The target was a DUF1877 domain-containing protein from Corynebacterium heidelbergense.

Target sequence: MLVLNLYEIDEAMVEQLRSSEDPADLAWEVAEEGDGETTDFDKHWMDAKEIFADEPAVTRAFGVDPLDEDEQVFVFSPQEVAQLAEELAAVDVHKREAEPMERASGDTEEDDLVEAIEVVDGLTTFFHDAAASNSGVLLLYG

Starting minibinder sequence: LRELIRRALAKLLRKLYRRIIRYNNERNPDYSSRYAFKTFIEIMRRGREQPPGVFFPEALFFLIYIFFFPP

Here is the predicted structure of the unmutated complex.
Amino acid sequence: MLVLNLYEIDEAMVEQLRSSEDPADLAWEVAEEGDGETTDFDKHWMDAKEIFADEPAVTRAFGVDPLDEDEQVFVFSPQEVAQLAEELAAVDVHKREAEPMERASGDTEEDDLVEAIEVVDGLTTFFHDAAASNSGVLLLYG
Amino acid sequence: LRELIRRALAKLLRKLYRRIIRYNNERNPDYSSRYAFKTFIEIMRRGREQPPGVFFPEALFFLIYIFFFPP
């Protein structure tokens, strides 16, 4: 599976990525040069995306408008980051502990839910910290 | 001329990386790209710091390695 990577970037880089003829290549250059804040999520981001598919803020945090044909590169402006950080803070991730069975054909394991909650908490923390820095965010599925 | 060739080669190497990782991911449901991604990023960063006549030899070797010996 691909790893979900997040990078804090400034607004100038958001504009460059959105106007690039090859945004995937530019995003990889950002990853190669990035000394900024970064985080990543291994295999459980897909479980989180499925389990929290009915939360609009979580769905948007995984990216909705890809910059590339492979749907691996997404960006958020500082304004979008600030708005999303507020919306993510309002999500009650523990509400799902009462309804774990509906996502996985009745076979959802408790460990998958715990890991999915940790991913959403990690996303919430990263967007919150980026908003505090008035930064944009690059999502890179690599 | 050499800088243009180096930029074109870097783009090709990134495309090959993505194809190899996709192939490994399709063959093995437990595959994780985390190590390969971090290692390839560092190799490409170091390659950009080399003199213009050096064309990413470490990256090419690494791509061959992960293609034949996926973790």

All structures and mutational effects described here were predicted by computation, and none was measured experimentally.

Against the starting design, the I21V candidate was predicted to win on affinity. Binder residue 21, in helix 1, only grazed the target's Leu2 and Gly142, both as isoleucine and as the shorter valine. The contacts therefore did not explain the gain. This candidate became the parent, the best design so far and the basis for further mutation.

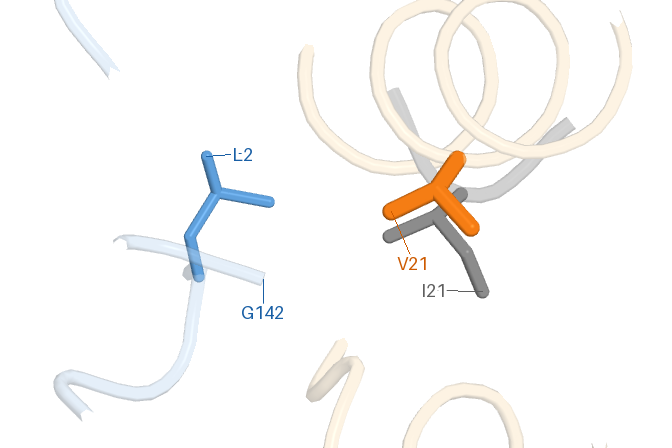
I21V beside target Leu2 and Gly142, with the old side chain in gray, the new one in orange and target residues in blue. The close-ups each come from a single predicted structure, whose polar contacts are dashed; some don't hold up in repeat predictions, and the text doesn't count them.

With R19E/V21I/R34F, predicted binding was severely compromised, and no reliable complex was obtained. In the parent, Arg19 formed a salt bridge with target Asp70, while Arg34 in helix 2 paired with target Asp40 and Asp42. Neither glutamate nor phenylalanine could supply that positive charge, a plausible cause of the decline, although the return to Ile21 may also have contributed.

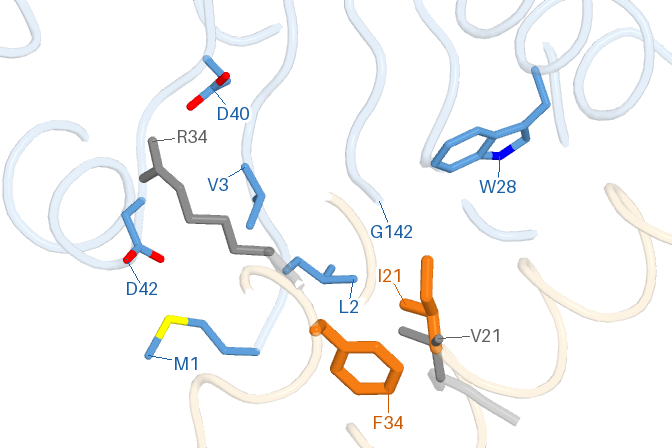
R34F and V21I with target Leu2, Val3, Asp40, Asp42 and Gly142.

Once R14K/F37Q/I41W was introduced, the binder was expected to grip far more loosely than the parent, and its position became uncertain. Binder Arg14 had paired with target Asp25 and Glu32, Phe37 had rested against target Asn5, Trp28, Leu140 and Gly142, and Ile41 against Ala31 and Glu32. Polar glutamine may have filled the aromatic site poorly and tryptophan may have crowded its neighbors, but the individual effects could not be separated.

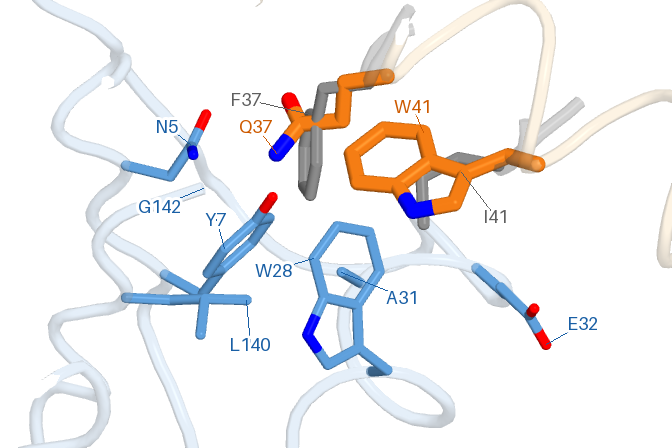
F37Q and I41W with target Asn5, Trp28, Ala31, Glu32 and Leu140.

Against the parent, R14M lost heavily on predicted affinity and gave no dependable binding mode. This mutation isolated binder Arg14, which lay in helix 1 against target Trp28 and Glu29 while bridging to Asp25 and Glu32. Methionine offered a long side chain without charge or hydrogen-bond donors, suggesting that hydrophobic contact alone was insufficient in this acidic patch.

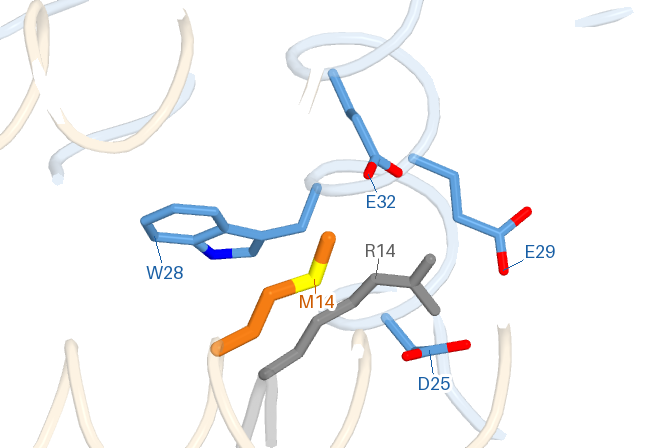
R14M with target Asp25, Trp28, Glu29 and Glu32.

Modelled binding was improved by K11R/S32D. Binder Arg11 kept the lysine's salt bridge to target Asp22 and its contact with Asp25, and also lay closely against Asp22. In the binder's loop, Asp32 replaced a serine that had made little contact and placed a negative charge near target Asp42. The broader guanidinium group at position 11 may have outweighed this repulsion. Both mutations were carried forward.

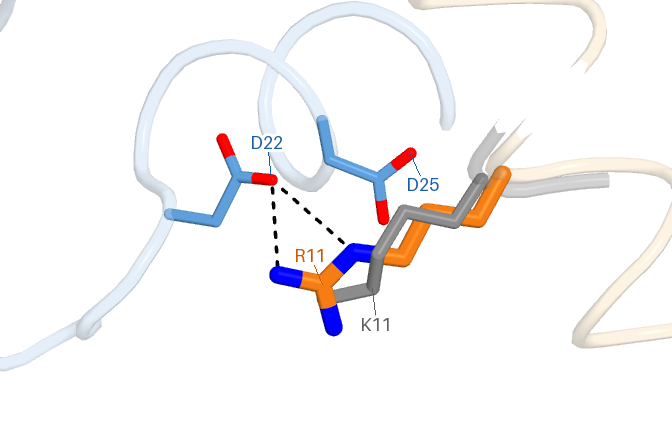
K11R with target Asp22 and Asp25.

With L12P/N25S/K38R in place, the binder was predicted to grip more tightly than the parent. Binder residue 12 made no persistent target contact in either form. Ser25 preserved the asparagine's hydrogen bond to the backbone of target Met1 but gave up contact with Leu2, and Arg38 preserved the lysine's salt bridge to target Asp40. Elsewhere, binder Arg6 gained a salt bridge to target Glu29, and Arg18 a hydrogen bond to target Gln72. A small shift in docking may thus have produced the gain, and this candidate became the parent.

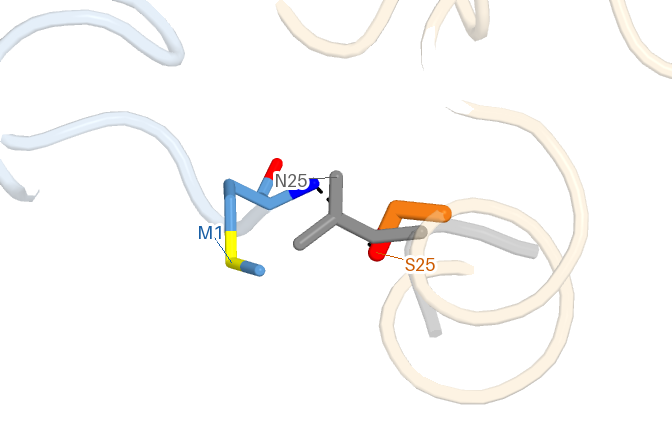
N25S beside target Met1, with the earlier binder superimposed on the new pose.

The R19E/F61R candidate roughly tied with the parent on predicted affinity. Binder Arg19 in helix 1 no longer engaged the target consistently, nor did Phe61 in helix 3 or either replacement. Their remoteness from the interface probably allowed these substantial chemical changes to be tolerated. The parent was retained.

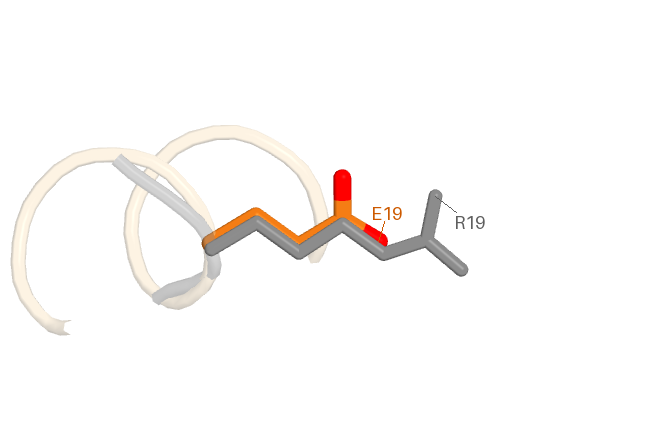
R19E, with no target residue near enough to be drawn.

Binding was predicted to be badly impaired by R7S/P29S/F37R. Binder Ser7 lost the arginine's salt bridge to target Asp25, while loop residue 29 remained peripheral. Arg37 still touched target Asn5 and Trp28, adding a hydrogen bond to Asn5 and a salt bridge to Asp40, but lost contact with Gly142. These polar additions apparently failed to offset removal of the phenyl ring, the charge at position 7, or both.

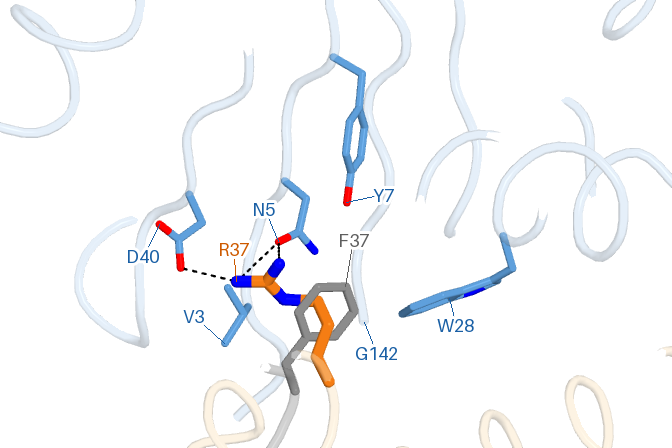
F37R with target Asn5, Trp28, Asp40 and Gly142.

Once R6Y/R11A/F37K was made, the modelled grip was much looser than the parent's. Binder Tyr6 gave up the salt bridge to target Glu29, and Ala11 those to Asp22 and Asp25. Lys37 hydrogen-bonded to target Asn5 and paired with Asp40, but no longer reached Gly142. Again, a basic residue at position 37 did not rescue a binder stripped of both its phenyl ring and positive charge on helix 1.

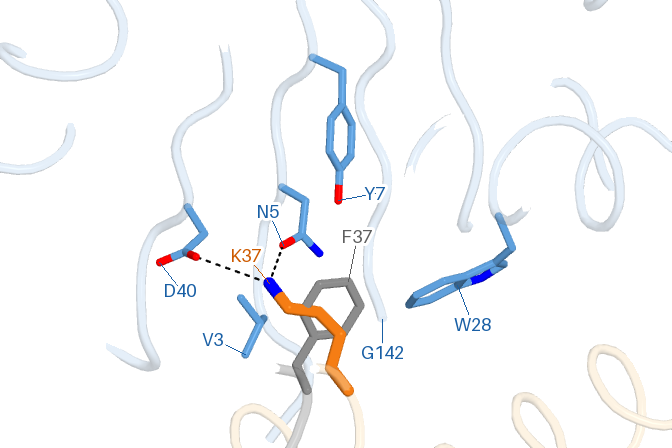
F37K with target Asn5, Trp28, Asp40 and Gly142.

Against the parent, R18I/R34E/F37Y was computed to lose on affinity. Binder Ile18 kept contact with target Trp28 and Gln72 but lacked the arginine's hydrogen bonds to Gln72 and the Tyr141 backbone. Glu34 replaced a salt bridge to target Asp40 with like charge near Asp40 and Asp42. Tyr37 retained the phenylalanine's contacts and added a hydrogen bond to target Tyr7. The mutations at positions 18 and 34 therefore seemed the likelier liabilities, though tyrosine was not tested alone.

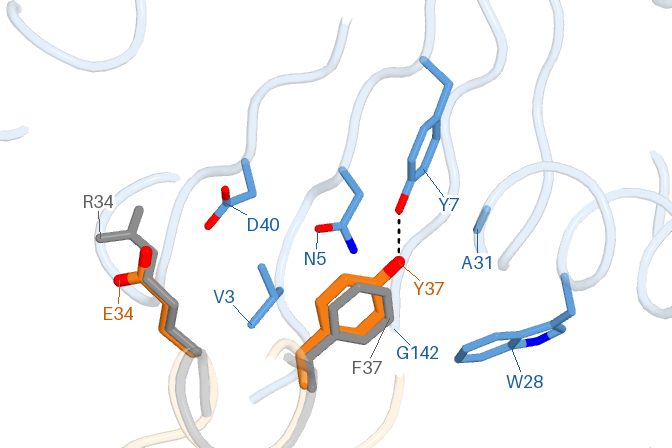
F37Y and R34E with target Asn5, Tyr7, Trp28 and Asp40.

Predicted binding was strongly compromised by P29A/D30N/S33A. Binder loop residues 29 and 30 had only brushed target Lys43 and made little or no contact afterward. Ser33 in helix 2, however, had hydrogen-bonded to the backbone of target Met1, which the alanine side chain could not do. Binder Tyr17 and Arg18 also lost hydrogen bonds. Removal of the hydroxyl, or a change in loop shape, may have unsettled the fit around the target's termini.

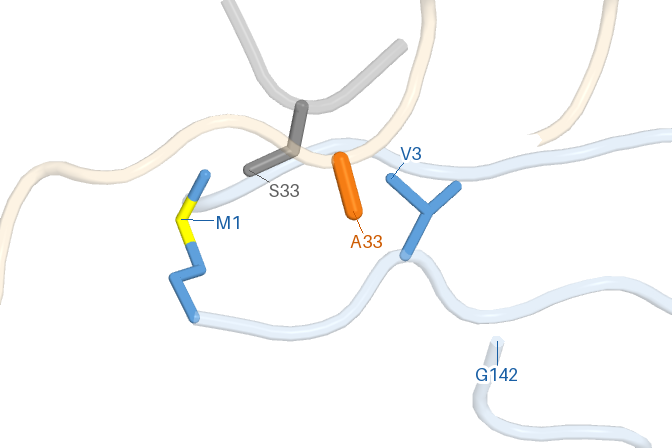
S33A with target Met1, Val3 and Gly142.

Carrying R7K/R14Y/P29D, the binder was expected to hold the target more loosely than the parent did. Binder Lys7 paired with target Glu29 in place of Asp25, and the backbone of Asp29 hydrogen-bonded to target Lys43. Tyr14 stayed against target Trp28 and hydrogen-bonded to Glu32, but lacked the arginine's salt bridges to Asp25, Glu29 and Glu32. Tyrosine thus appeared to substitute only partly for arginine, although the other mutations were also present.

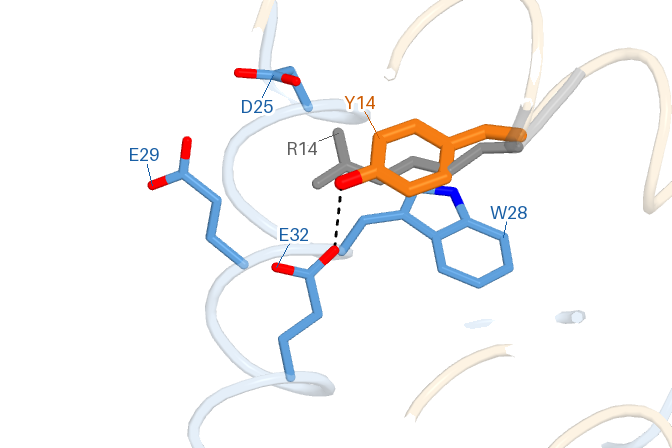
R14Y with target Asp25, Trp28, Glu29 and Glu32.

The P57A candidate lost to the parent by a wide margin on predicted affinity. Neither proline nor alanine at this site in the binder's helix 3 made lasting contact with the target. Elsewhere, binder Arg6 lost its salt bridge to target Glu29 and Arg18 its hydrogen bond to Gln72. The effect was presumably indirect, and the contacts did not reveal its origin.

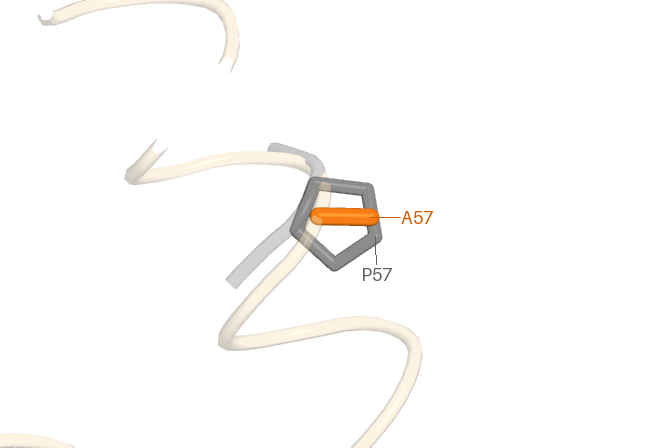
P57A, with no target residue within drawing range.

With S33K/R38Q/I41E, modelled binding deteriorated sharply and the binder could not be placed reliably. All of these sites lay in helix 2, where binder Ser33 had bonded to the backbone of target Met1, Arg38 had paired with Asp40, and Ile41 had nestled against Trp28, Ala31 and Glu32. Lysine was bulkier than serine, glutamine removed a complementary charge, and glutamate would have brought negative charge toward target Glu32. Any of these could have been disruptive.

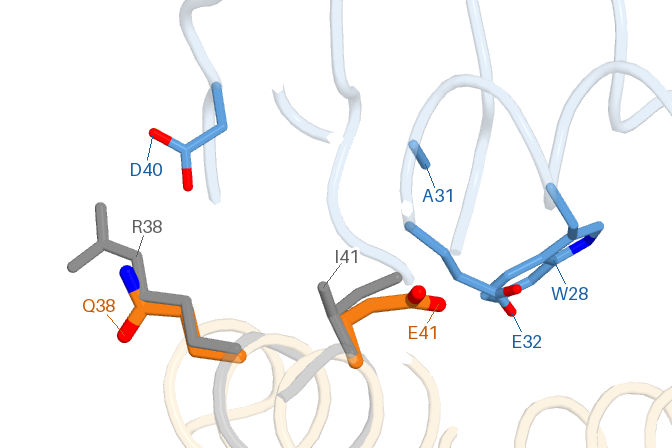
I41E and R38Q, superimposed on the parent's pose, with target Trp28, Ala31, Glu32 and Asp40.

Once R14K/R22K/R45L was introduced, the predicted grip was far weaker than the parent's, with no well-defined complex. Binder Arg22 had touched target Leu2, and Arg45 had hydrogen-bonded to the backbone of target Glu32, a bond that a leucine side chain could not form. Lys14 conserved charge but may have lacked the guanidinium group's ability to span target Asp25, Glu29 and Glu32. Both candidates containing it fared poorly, though neither isolated it.

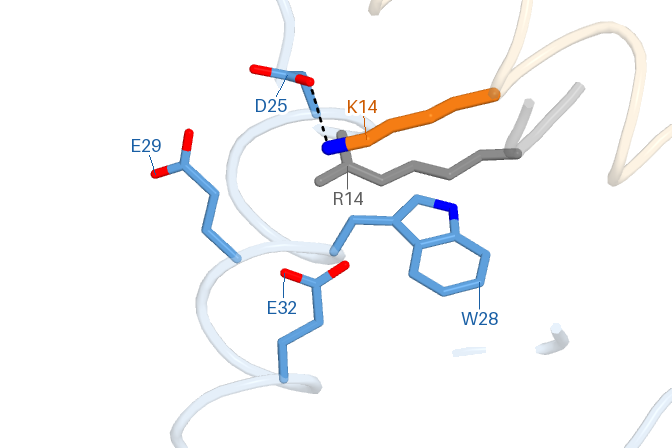
R14K with target Asp25, Trp28, Glu29 and Glu32.

Against the parent, M44S/R48W suffered a large loss in computed affinity, and its docking was unresolved. In the binder's helix 2, Met44 had lain against target Glu32, and Arg48 had formed salt bridges with Glu29 and Glu33. Serine was probably too short to preserve the former contact, and neutral tryptophan could not replace the ion pairs.

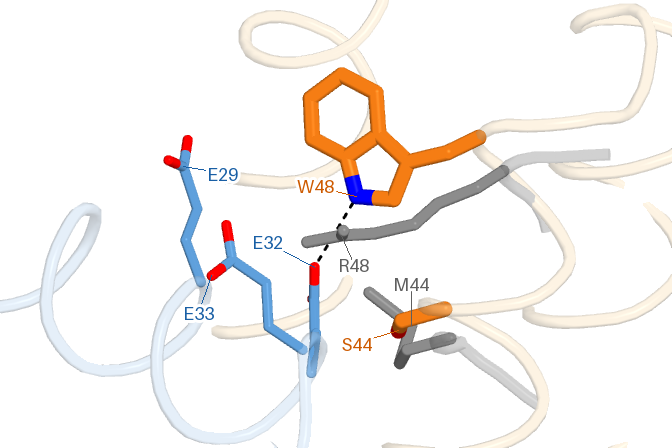
R48W and M44S with target Glu29, Glu32 and Glu33.

Binding was predicted to be improved by R19E/R27E/P57A. None of these binder positions, 19 and 27 in helix 1 and 57 in helix 3, contacted the target consistently before or after mutation. P57A alone had been strongly unfavorable and R19E had appeared in a neutral candidate, so the gain could not be assigned to one mutation. An effect on the binder's own conformation was possible, but the contacts offered no explanation. This candidate became the parent.

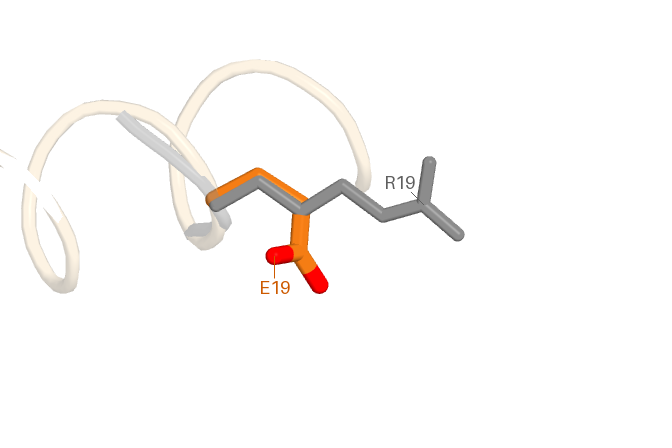
R19E, shown without target residues because none lay close enough.

With R18Q in place, the binder was predicted to grip less tightly than the parent. Binder Gln18, in helix 1, kept a hydrogen bond to target Gln72 and touched Leu2, but lost the arginine's contact with Trp28 and its hydrogen bond to the Tyr141 backbone. As with isoleucine earlier, the shorter, neutral side chain seemed unable to reproduce arginine's combination of reach and hydrogen bonding. The mutation was not kept.

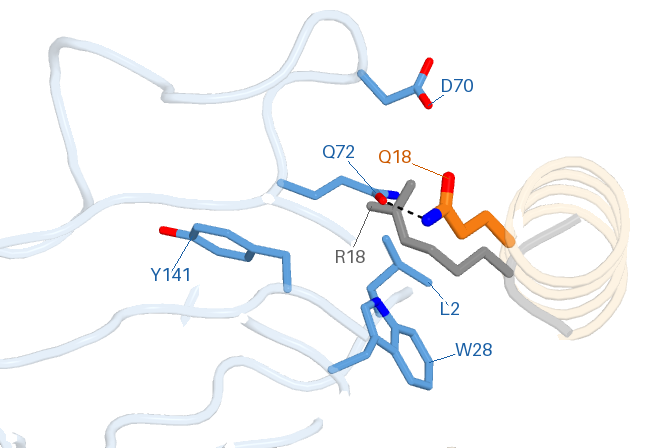
R18Q with target Leu2, Trp28, Gln72 and Tyr141.

Against the parent, R6H also lost on predicted affinity. Binder Arg6, early in helix 1, had formed a salt bridge with target Glu29, whereas histidine made no sustained contact. Binder Arg7 took up a pairing with Glu29, but Arg14 and Arg48 lost theirs. Histidine, being shorter and mostly uncharged at neutral pH, probably could not support this network.

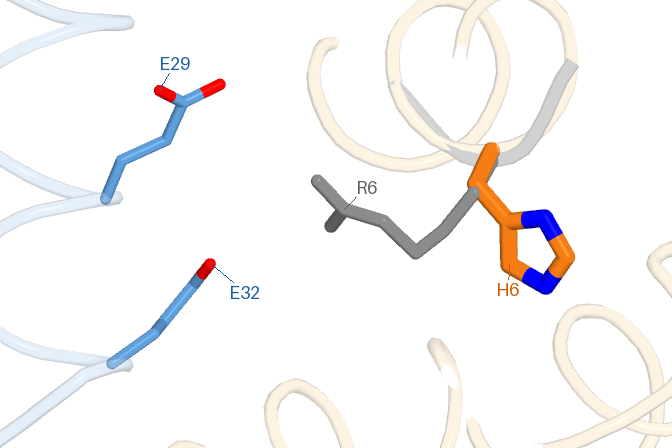
R6H with target Glu29 and Glu32.

The best design overall was the R19E/R27E/P57A candidate, which carried K11R/L12P/R19E/I21V/N25S/R27E/S32D/K38R/P57A relative to the start. It was predicted to bind far more strongly than the starting design, through a confidently modelled interface.

Final sequence: LRELIRRALARPLRKLYREIVRYNSEENPDYDSRYAFRTFIEIMRRGREQPPGVFFAEALFFLIYIFFFPP

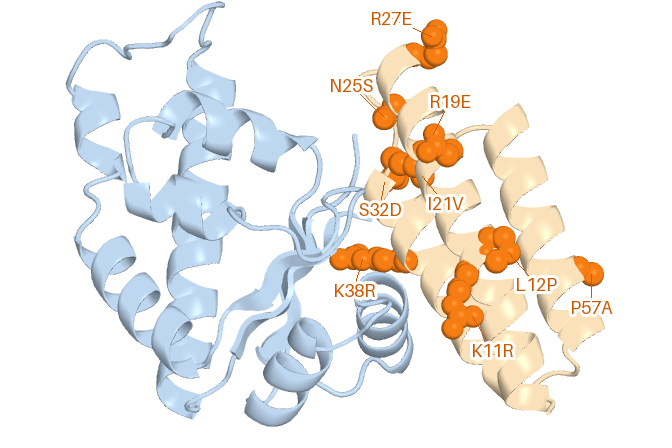
The final complex, with the target in pale blue, the binder in pale orange and side chains differing from the start as orange spheres.

Overall, the predictions favored a binder that surrounded the target's Trp28 with aromatic and nonpolar side chains and met the neighboring acidic residues with arginines. Binder Tyr17, Phe37, Phe40 and Ile41 covered Trp28, with Met44 against target Glu32. Arginines at binder positions 6, 7, 11, 14 and 48 complemented target Asp22, Asp25, Glu29, Glu32 and Glu33, and those at 34 and 38 paired with Asp40. Binder Arg18 and Arg45 supplied hydrogen bonds to the target backbone, as did the small hydroxyl side chains of Ser25 and Ser33 at target Met1.

Single mutations gave the clearest support for arginine at binder positions 6, 14 and 18. Combined mutations argued, less directly, against nonaromatic residues at 37, bulky or acidic residues at 41, replacement of Ser33 or Met44, and loss of positive charge facing the target's carboxylates. Added polar contacts did not guarantee better predicted binding, and positions away from the interface could not be assumed to be neutral.